# Editing a minibinder against pyridoxamine 5'-phosphate oxidase

The target is pyridoxamine 5'-phosphate oxidase from Micromonosporaceae, possibly one domain of it: MSISLVEIARTLATGHVLGVVHVNGHRGRLRVRHATPADGAPLLLTRSTGTLAAALVPPPGECDTAVVLSVDGHRPDLPGRLWLSGWAEPLAGEAARAAALEYAAVNPTEDLLGVGRGHALYRVEVGEVRLAFGSSLVELDVDEFRAASPIAFDHSMMG

The starting design is a minibinder of 74 residues: MAKERLKSLEKFGDEFVDLMLDEFGDEFRELRRRGDDDAERRLKEQIKEQAEETARKMMERYMERYEKRKKKKR

A model of the two together, with the target as the first chain:
């Protein structure tokens, strides 16, 4: 086997496929743009005035919100379904600007210019990584996920 | 005290079981088409076990962070 499960998980986490986030205290599934920079901490990007931003306001006295990010490849060249459970912290000021650069290095979009002015970024502290592949569901090591590299797709075969 | 937050996380974990089962709908349909009842049962058990473990880990991690914040404010 030349491709590891953590590499598949990191590839799903690049943000090339739109994610779905489930937020503690909020009904429904919310689509989300995302990217995972080299440090392995996923970033979520959304409009500041939308439903997701409202759902991600931390509870009183807290600095973050419990979330599950799911990414479904549904294709032979991006197989599997990823779940990242963890804690989404809103970023502001210099931290938001630095994170926008990290996001852009992986998954550039013009909307990053609006961070702090109509768009918001969140950093996810990942607690668990799970990958569904075929009929198997496995938990992967968070530190290995953070250290793994996404697969380069210019050599991938279509199934 | 963190009691209200822990109850919210427990509920979130219960919701997560249902969400994962829904997201595996295609896999369950395929296993049923093949008639592989043992594999279907194992997948359901895996999903429930891992989702419940996720809830436990979220609550545990919350308490670790909460205790660290209390120590820094002493």
């Amino acid at each position: 086997m030349s491709i590891s499960l953590v590499e598949i998980a990191r590839t799903l986490a690049t943000g090339h496929v739109l994610g779905v986030v489930h937020v503690n205290g909020h009904r429904g599934r919310l689509r989300v743009r995302h990217a995972t920079p080299a440090d392995g901490a996923p970033l979520l990007l959304t409009r500041s005035t939308g439903t997701l931003a409202a759902a991600l306001v931390p509870p009183p006295g807290e600095c973050d919100t419990a979330v599950v990010l799911s990414v479904d490849g549904h294709r032979p060249d991006l197989p599997g379904r990823l779940w990242l459970s963890g804690w989404a912290e809103p970023l502001a000021g210099e931290a938001a600007r630095a994170a926008a650069l990290e996001y852009a290095a992986v998954n550039p979009t013009e909307d990053l210019l609006g961070v702090g002015r109509g768009h918001a970024l969140y950093r996810v502290e990942v607690g668990e990584v799970r990958l569904a592949f075929g009929s198997s569901l496995v938990e992967l090591d968070v530190d290995e996920f953070r250290a793994a590299s996404p697969i380069a797709f210019d050599h991938s075969m279509m199934g | 005290m963190a009691k209200e937050r822990l109850k919210s996380l427990e509920k979130f974990g219960d919701e997560f079981v249902d969400l994962m089962l829904d997201e595996f709908g295609d896999e369950f349909r395929e296993l049923r088409r093949r008639g592989d009842d043992d594999a279907e049962r194992r997948l359901k058990e895996q999903i429930k076990e891992q989702a419940e473990e996720t809830a436990r880990k979220m609550m545990e991690r919350y308490m670790e962070r909460y205790e660290k914040r209390k120590k820094k404010k002493r």

The site is a surface of beta strands and their adjoining loops. The target's Ala66, Val68, Trp83, Trp87 and Leu137 give it nonpolar patches, and around them lie polar residues such as His22 and Asn24, the basic Arg29, Arg81 and Arg130, and the acidic Asp64, Glu125, Glu128 and Glu139. The binder lays two helices across this surface.

All structures and outcomes here are computed predictions, and none has been measured. Each round edits the parent sequence, meaning the best design up to that point.

Round 1. Four edits come together: phenylalanine 16 to tyrosine in helix 1, and glutamine 46 to leucine, glutamine 50 to methionine and glutamate 53 to tryptophan in helix 2. The modelled interface deteriorates sharply. In the parent, Phe16 rests against the target's Val68 and Trp83, while Gln50 hydrogen-bonds to the target's Arg130 and the backbone of Leu137. The variant cannot be placed reliably. A hydroxyl in a nonpolar patch or the loss of the Gln50 amide could be responsible, but the edits cannot be separated.

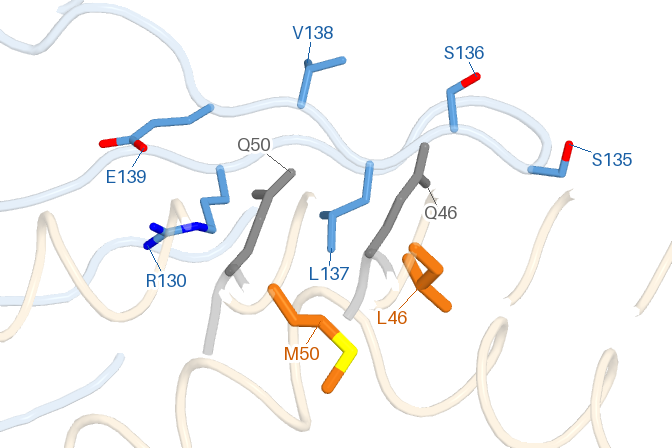
Glutamine 50 to methionine and glutamine 46 to leucine on the parent's pose, with old side chains gray, new ones orange, and target residues including Arg130 and Leu137 blue. In every panel, a dashed line is a polar contact in that particular model; the text follows the consensus of the predictions, so the two can differ.

Round 2. The edit is phenylalanine 12 to arginine, in helix 1, and the modelled interface deteriorates greatly. The parent's ring touches two stretches of the target, His22 to Asn24 and Ala66 to Val68. With arginine, no dependable arrangement of the two chains emerges. A flexible, charged side chain probably cannot replace a flat nonpolar ring here, since burying a charge means stripping away its water.

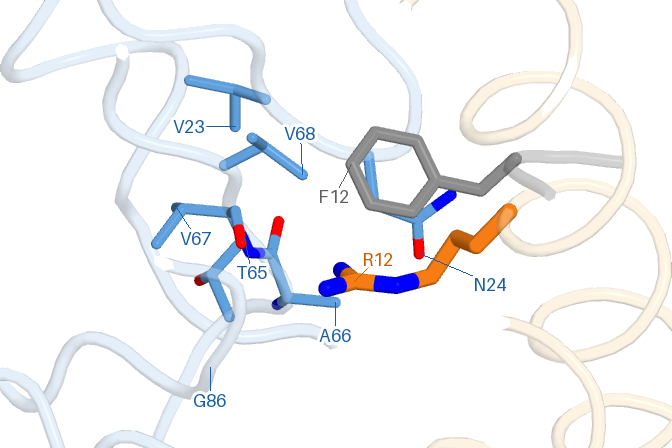
Phenylalanine 12 to arginine, overlaid on the parent's pose near the target's Val23, Asn24, Ala66 and Val68.

Round 3. With methionine 58 to phenylalanine, in helix 2, the modelled interface improves. Methionine lies against the target's Ala66, Ser85 and Trp87; phenylalanine keeps these neighbours and also reaches Val68 and Gly86. The broader, more rigid ring seems to cover the strands more fully, enough to outweigh polar contacts lost elsewhere, including those from the binder's Tyr62 and Arg69 to the target's Glu62. Phe58 joins the parent sequence.

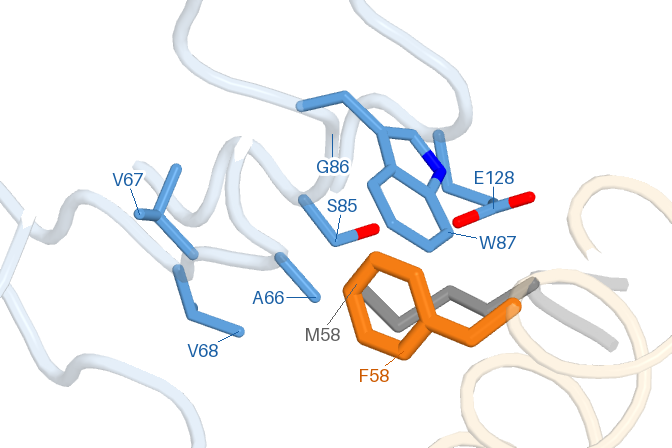
Methionine 58 to phenylalanine beside the target's Ala66, Val68, Ser85, Gly86 and Trp87.

Round 4. This round combines arginine 5 to phenylalanine, phenylalanine 24 to tryptophan, glutamate 27 to isoleucine and phenylalanine 58 to glycine. The modelled interface deteriorates severely, leaving the binder's position uncertain. Glycine removes the ring that covers the strands, a plausible cause. However, helix 1 also gives up the Arg5 salt bridge to the target's Glu62 and must fit a larger ring where Phe24 meets the target's Ala132 and Leu137, so no single edit can be blamed.

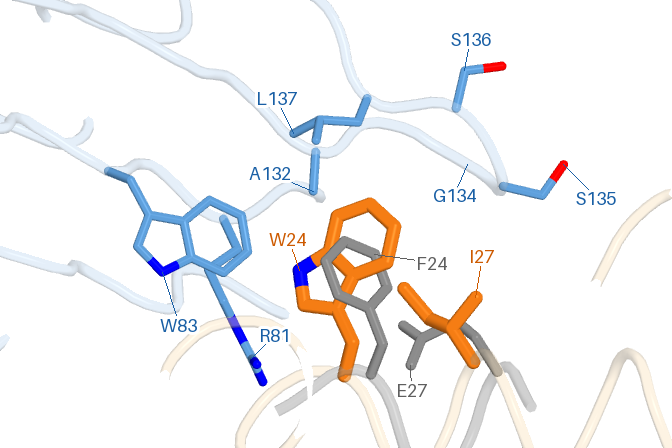
Phenylalanine 24 to tryptophan and glutamate 27 to isoleucine, with the target's Arg81, Trp83, Ala132 and Leu137.

Round 5. Changing arginine 61 to proline makes the modelled interface deteriorate drastically. In the parent, Arg61 forms salt bridges with the target's Asp64 and Glu125 and leans on Trp87; the variant has no trustworthy placement. Proline removes the charge, and it also lacks the backbone amide hydrogen that a helix uses for its own hydrogen bonds. It may therefore distort helix 2 just one turn from the binder's Phe58.

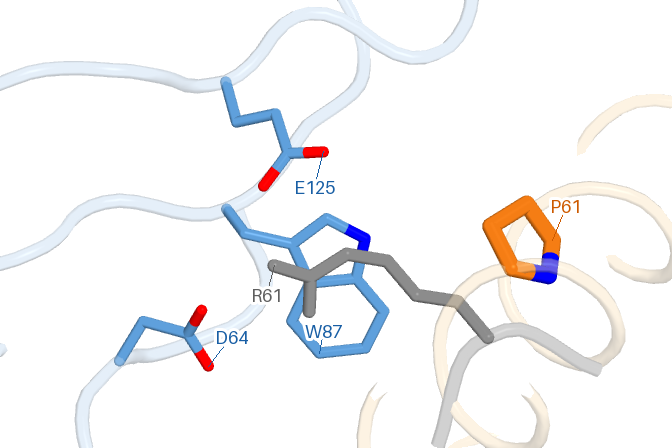
Arginine 61 to proline near the target's Asp64, Trp87 and Glu125.

Round 6. The edits are leucine 19 to methionine, glutamate 27 to arginine, glutamine 50 to glutamate and phenylalanine 58 to proline. Together they make the modelled interface deteriorate steeply, and the prediction settles on no clear complex. Proline at 58 is a natural suspect, since it removes the ring beside the target's Val68 and Trp87 and can kink helix 2. The other edits alter residues that meet the target's His22, Gly134 and Arg130, and may contribute.

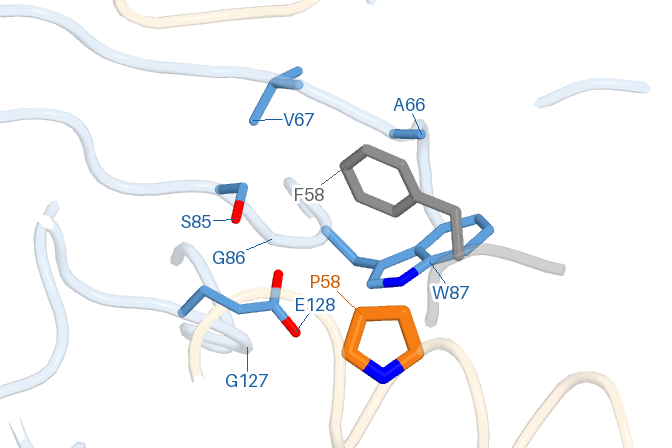
Phenylalanine 58 to proline, superimposed on the parent's pose by the target's Ala66, Ser85 and Trp87.

Round 7. Phenylalanine 58 to arginine is tried alone. The modelled interface deteriorates by a wide margin, with no credible docking. Methionine and phenylalanine both sit against the target's Ala66, Ser85 and Trp87, and arginine is long enough to reach them. The likely difficulty is its charge, which suggests that this position needs nonpolar bulk.

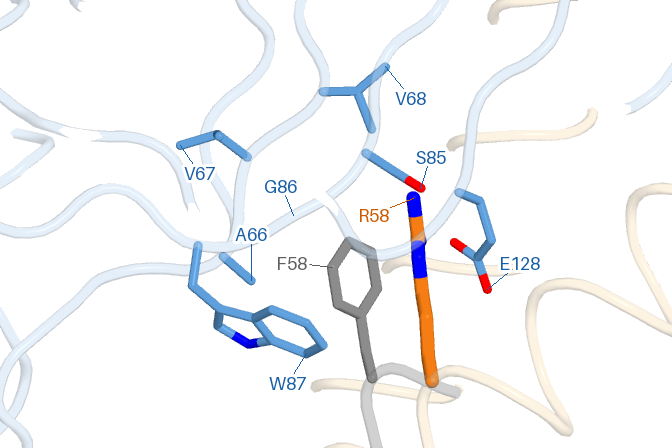
Phenylalanine 58 to arginine, with the target's Ala66, Val68, Trp87 and Glu128.

Round 8. Phenylalanine 12 to tyrosine comes with glutamate 27 to leucine, leucine 31 to alanine and arginine 69 to asparagine. The modelled interface deteriorates, and the binder shifts. Of the old ring's target neighbours, Tyr12 keeps only Asn24, which also loses its hydrogen bonds from the binder's Arg5 and Ser8 side chains. New contacts, including a salt bridge from the binder's Asp26 to the target's Arg81, apparently do not compensate. The hydroxyl may dislodge the ring, though this combination cannot establish that.

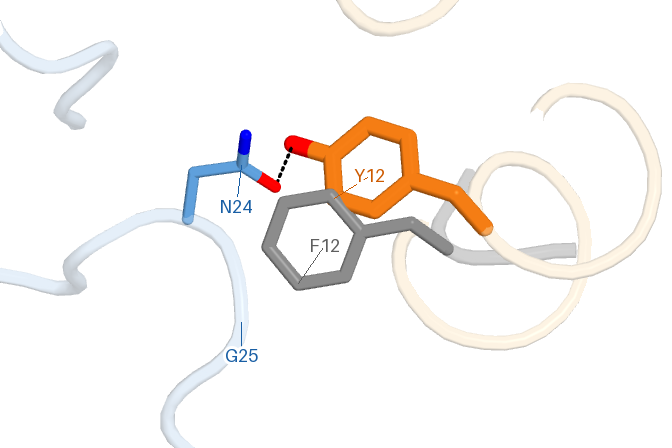
Phenylalanine 12 to tyrosine by the target's Asn24 and Gly25, with the old binder laid onto the new pose.

Round 9. The edits are glutamate 23 to glutamine in helix 1, and glutamine 50 to histidine, threonine 54 to isoleucine and arginine 61 to threonine in helix 2. The modelled interface improves. Gln23 gives up a salt bridge with the target's Arg29 and gains a hydrogen bond to Trp83. His50 keeps a hydrogen bond to the target's Arg130, adds one to the Leu137 backbone and reaches Val138. Ile54 packs against that same arginine where threonine hydrogen-bonded, and Thr61 stays on the target's Trp87 while losing the salt bridges to Asp64 and Glu125. Closer fit may matter more here than exposed charge pairs, but the credit belongs to the group. All four edits are carried forward.

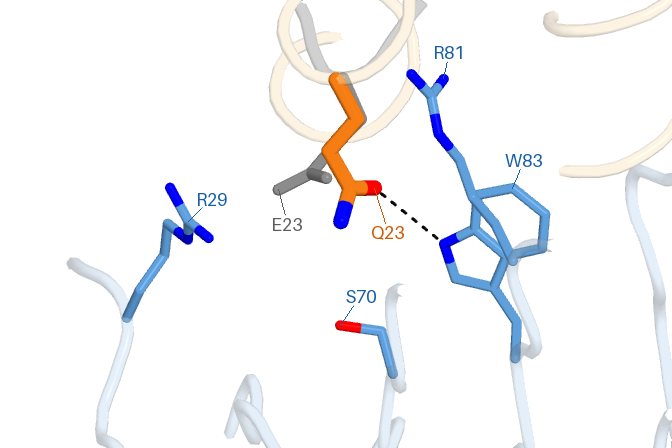
Glutamate 23 to glutamine among the target's Arg29, Ser70, Arg81 and Trp83.

Round 10. When helix 1 takes the edit leucine 19 to glutamate, the modelled interface improves. Leucine touches only the target's His22. Glutamate preserves that contact, lies along Arg29 and forms a salt bridge with it. The gain plausibly comes from giving this target arginine an acidic partner again, now that binder position 23 is neutral. Glu19 enters the parent sequence.

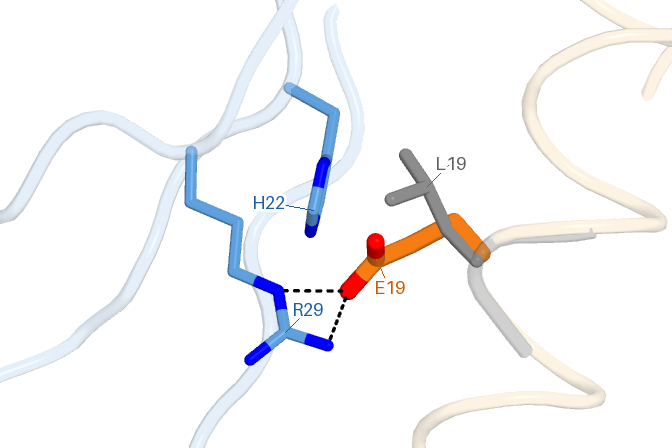
Leucine 19 to glutamate next to the target's His22 and Arg29.

Round 11. Phenylalanine 12 to tyrosine is now the only edit, and the modelled interface deteriorates sharply. The parent's ring is surrounded by the target's His22 to Asn24 and Ala66 to Val68, whereas the variant finds no reliable seat. The two designs differ by a single hydroxyl, so this spot probably lacks either the room or a hydrogen-bond partner for it.

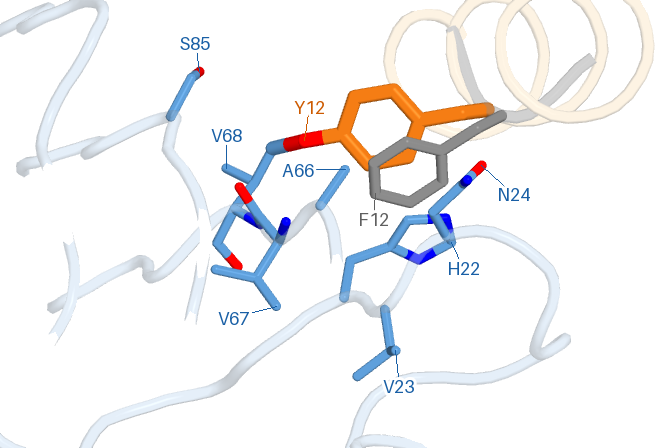
Phenylalanine 12 to tyrosine, with the target's His22, Val23, Ala66, Val68 and Ser85.

Round 12. Lysine 3 to glutamate, near the start of helix 1, leaves the modelled interface essentially unchanged. Neither side chain makes a lasting contact with the target, which presumably explains why even a charge reversal matters so little. The parent sequence keeps Lys3.

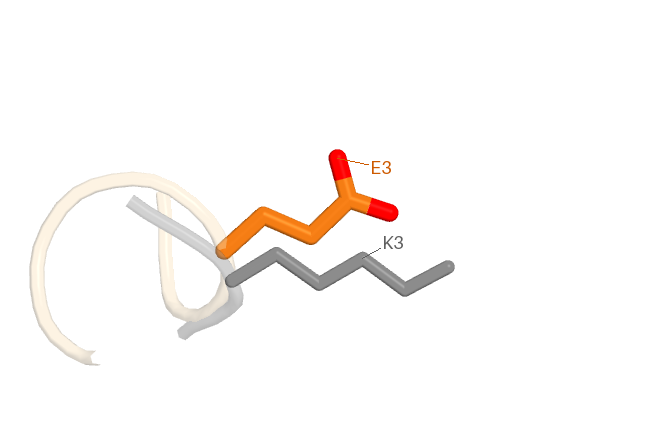
Lysine 3 to glutamate, with no target residue near enough to draw.

Round 13. After isoleucine 54 to valine, in helix 2, the modelled interface holds steady. In the current parent, isoleucine touches the target's Ser85 and Arg130; valine, one carbon smaller, reaches only Arg130. The Ser85 contact therefore seems to add little, and either branched nonpolar residue serves. Ile54 is retained.

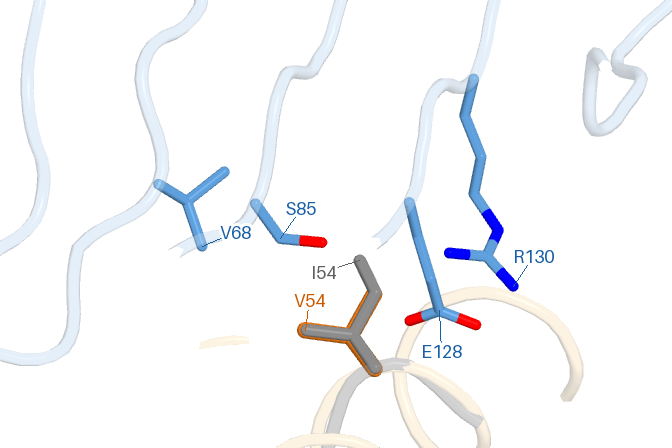
Isoleucine 54 to valine near the target's Val68, Ser85, Glu128 and Arg130.

Round 14. The edit is phenylalanine 12 to glutamate. The modelled interface deteriorates greatly, and the binder can no longer be positioned with confidence. Glutamate removes the ring and would bring a negative charge up to the target's Val23, Ala66 and Val68. Since arginine and tyrosine also fare badly, the site appears to reject added polarity, whether positive, negative or neutral.

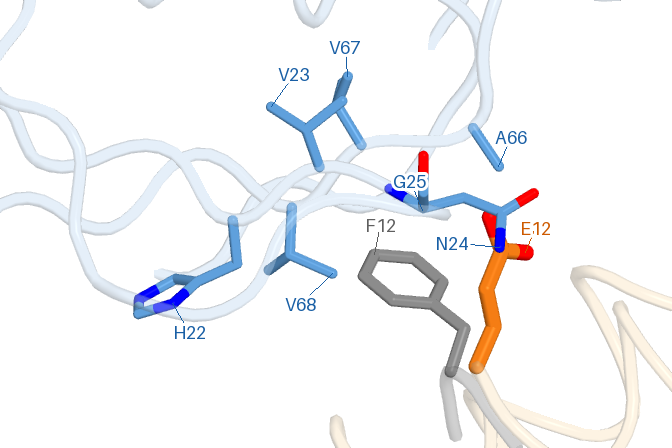
Phenylalanine 12 to glutamate on the parent's pose, beside the target's Val23, Asn24, Ala66 and Val68.

Round 15. With glutamate 15 to tyrosine, in helix 1, the modelled interface stays about level. Glutamate only grazes the target's Arg27, while tyrosine lies against His22 and hydrogen-bonds to it and to the Gly28 backbone. Elsewhere, the binder's Glu53 slips off the target's Arg130. The contacts do not clearly explain why the additions bring no benefit, and the edit is not kept.

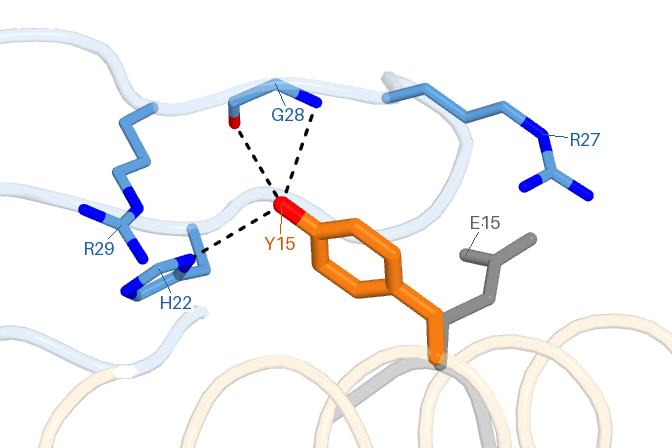
Glutamate 15 to tyrosine by the target's His22, Arg27, Gly28 and Arg29.

Round 16. Glutamate 53 to aspartate makes no appreciable difference to the modelled interface. From helix 2, glutamate rests on the target's Arg130 and sits close to the like-charged Glu128. Aspartate forms a salt bridge with Arg130 but approaches another target acid, Glu139. Attraction and repulsion may roughly balance for either residue in this mixed patch. Glu53 stays.

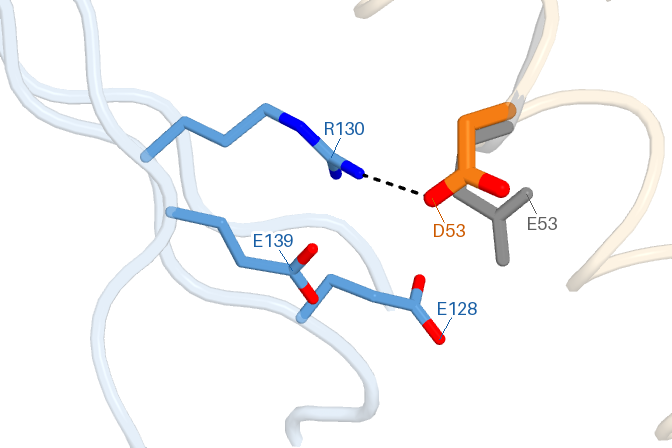
Glutamate 53 to aspartate, with the target's Glu128, Arg130 and Glu139.

Round 17. The edit glutamine 23 to serine leaves the modelled interface much as it is. Serine loses the hydrogen bond to the target's Trp83 but keeps the backbone hydrogen bond to Arg81, which needs no particular side chain. The Trp83 bond may be dispensable, or a new salt bridge between the binder's Glu53 and the target's Arg130 may offset its loss. The parent sequence keeps Gln23.

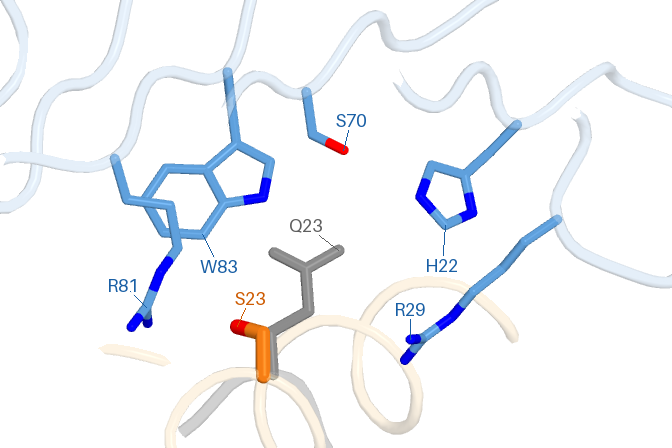
Glutamine 23 to serine near the target's Arg29, Ser70, Arg81 and Trp83.

Round 18. Helix 1 receives serine 8 to glycine, phenylalanine 12 to leucine, glutamate 19 to proline and glutamate 27 to tyrosine. The modelled interface deteriorates severely. Gly8 loses the hydrogen bonds to the target's Asn24, and Leu12 touches the target's His22 and Asn24 without reaching Ala66 to Val68. Pro19 and Tyr27 give up salt bridges to the target's Arg29 and Arg81, respectively. Glycine and proline also tend to destabilize helices, so the damage may well have several sources.

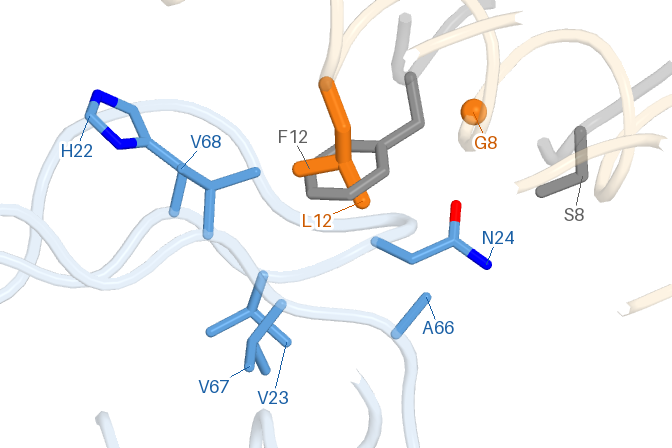
Phenylalanine 12 to leucine and serine 8 to glycine, with the target's His22, Asn24, Ala66 and Val68.

Round 19. Following arginine 65 to leucine, in helix 2, the modelled interface is about the same. Arginine pairs with the target's Asp64 and Glu125 and lies on Trp87, while leucine makes no persistent contact. The binder's Arg5, however, picks up contacts with Asp64 and Trp87, which may cover the loss. Arg65 is kept.

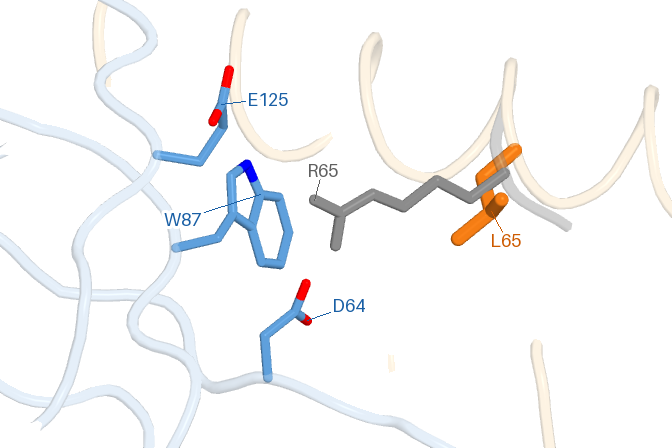
Arginine 65 to leucine beside the target's Asp64, Trp87 and Glu125.

The best design overall is the parent sequence established in round 10: MAKERLKSLEKFGDEFVDEMLDQFGDEFRELRRRGDDDAERRLKEQIKEHAEEIARKFMETYMERYEKRKKKKR

It carries leucine 19 to glutamate, glutamate 23 to glutamine, glutamine 50 to histidine, threonine 54 to isoleucine, methionine 58 to phenylalanine and arginine 61 to threonine. Its modelled interface improves greatly on the starting design's and is predicted with confidence.

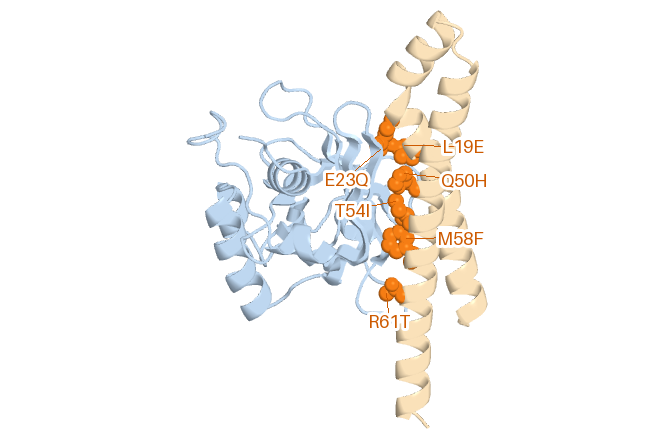
The whole final complex, with the target pale blue, the binder pale orange and the side chains that differ from the start as orange spheres.

The predictions favor a binder that sets two phenylalanines on the target's strands, one from each helix. Phe12 sits between the target's His22 to Asn24 and Ala66 to Val68, and every variant that replaces it fares worse, even with tyrosine. Phe58 covers the target's Ala66, Val68 and Ser85 to Trp87 better than methionine does. The binder's Leu9, Phe16, Met20 and Phe24 extend this nonpolar face toward the target's tryptophans, although none is tested alone.

Around that core, the predictions favor glutamate at binder position 19, facing the target's Arg29. They also favor Gln23, His50, Ile54 and Thr61 as a set, with serine at 23 or valine at 54 serving about equally well. Binder positions 3, 15, 53 and 65 each tolerate the single edit tried, so gaining or losing a peripheral contact need not change predicted binding. The things to avoid are a charge or hydroxyl at position 12, a charged residue such as arginine at 58, proline within the contacting helices and, probably, a smaller side chain in place of either anchoring ring.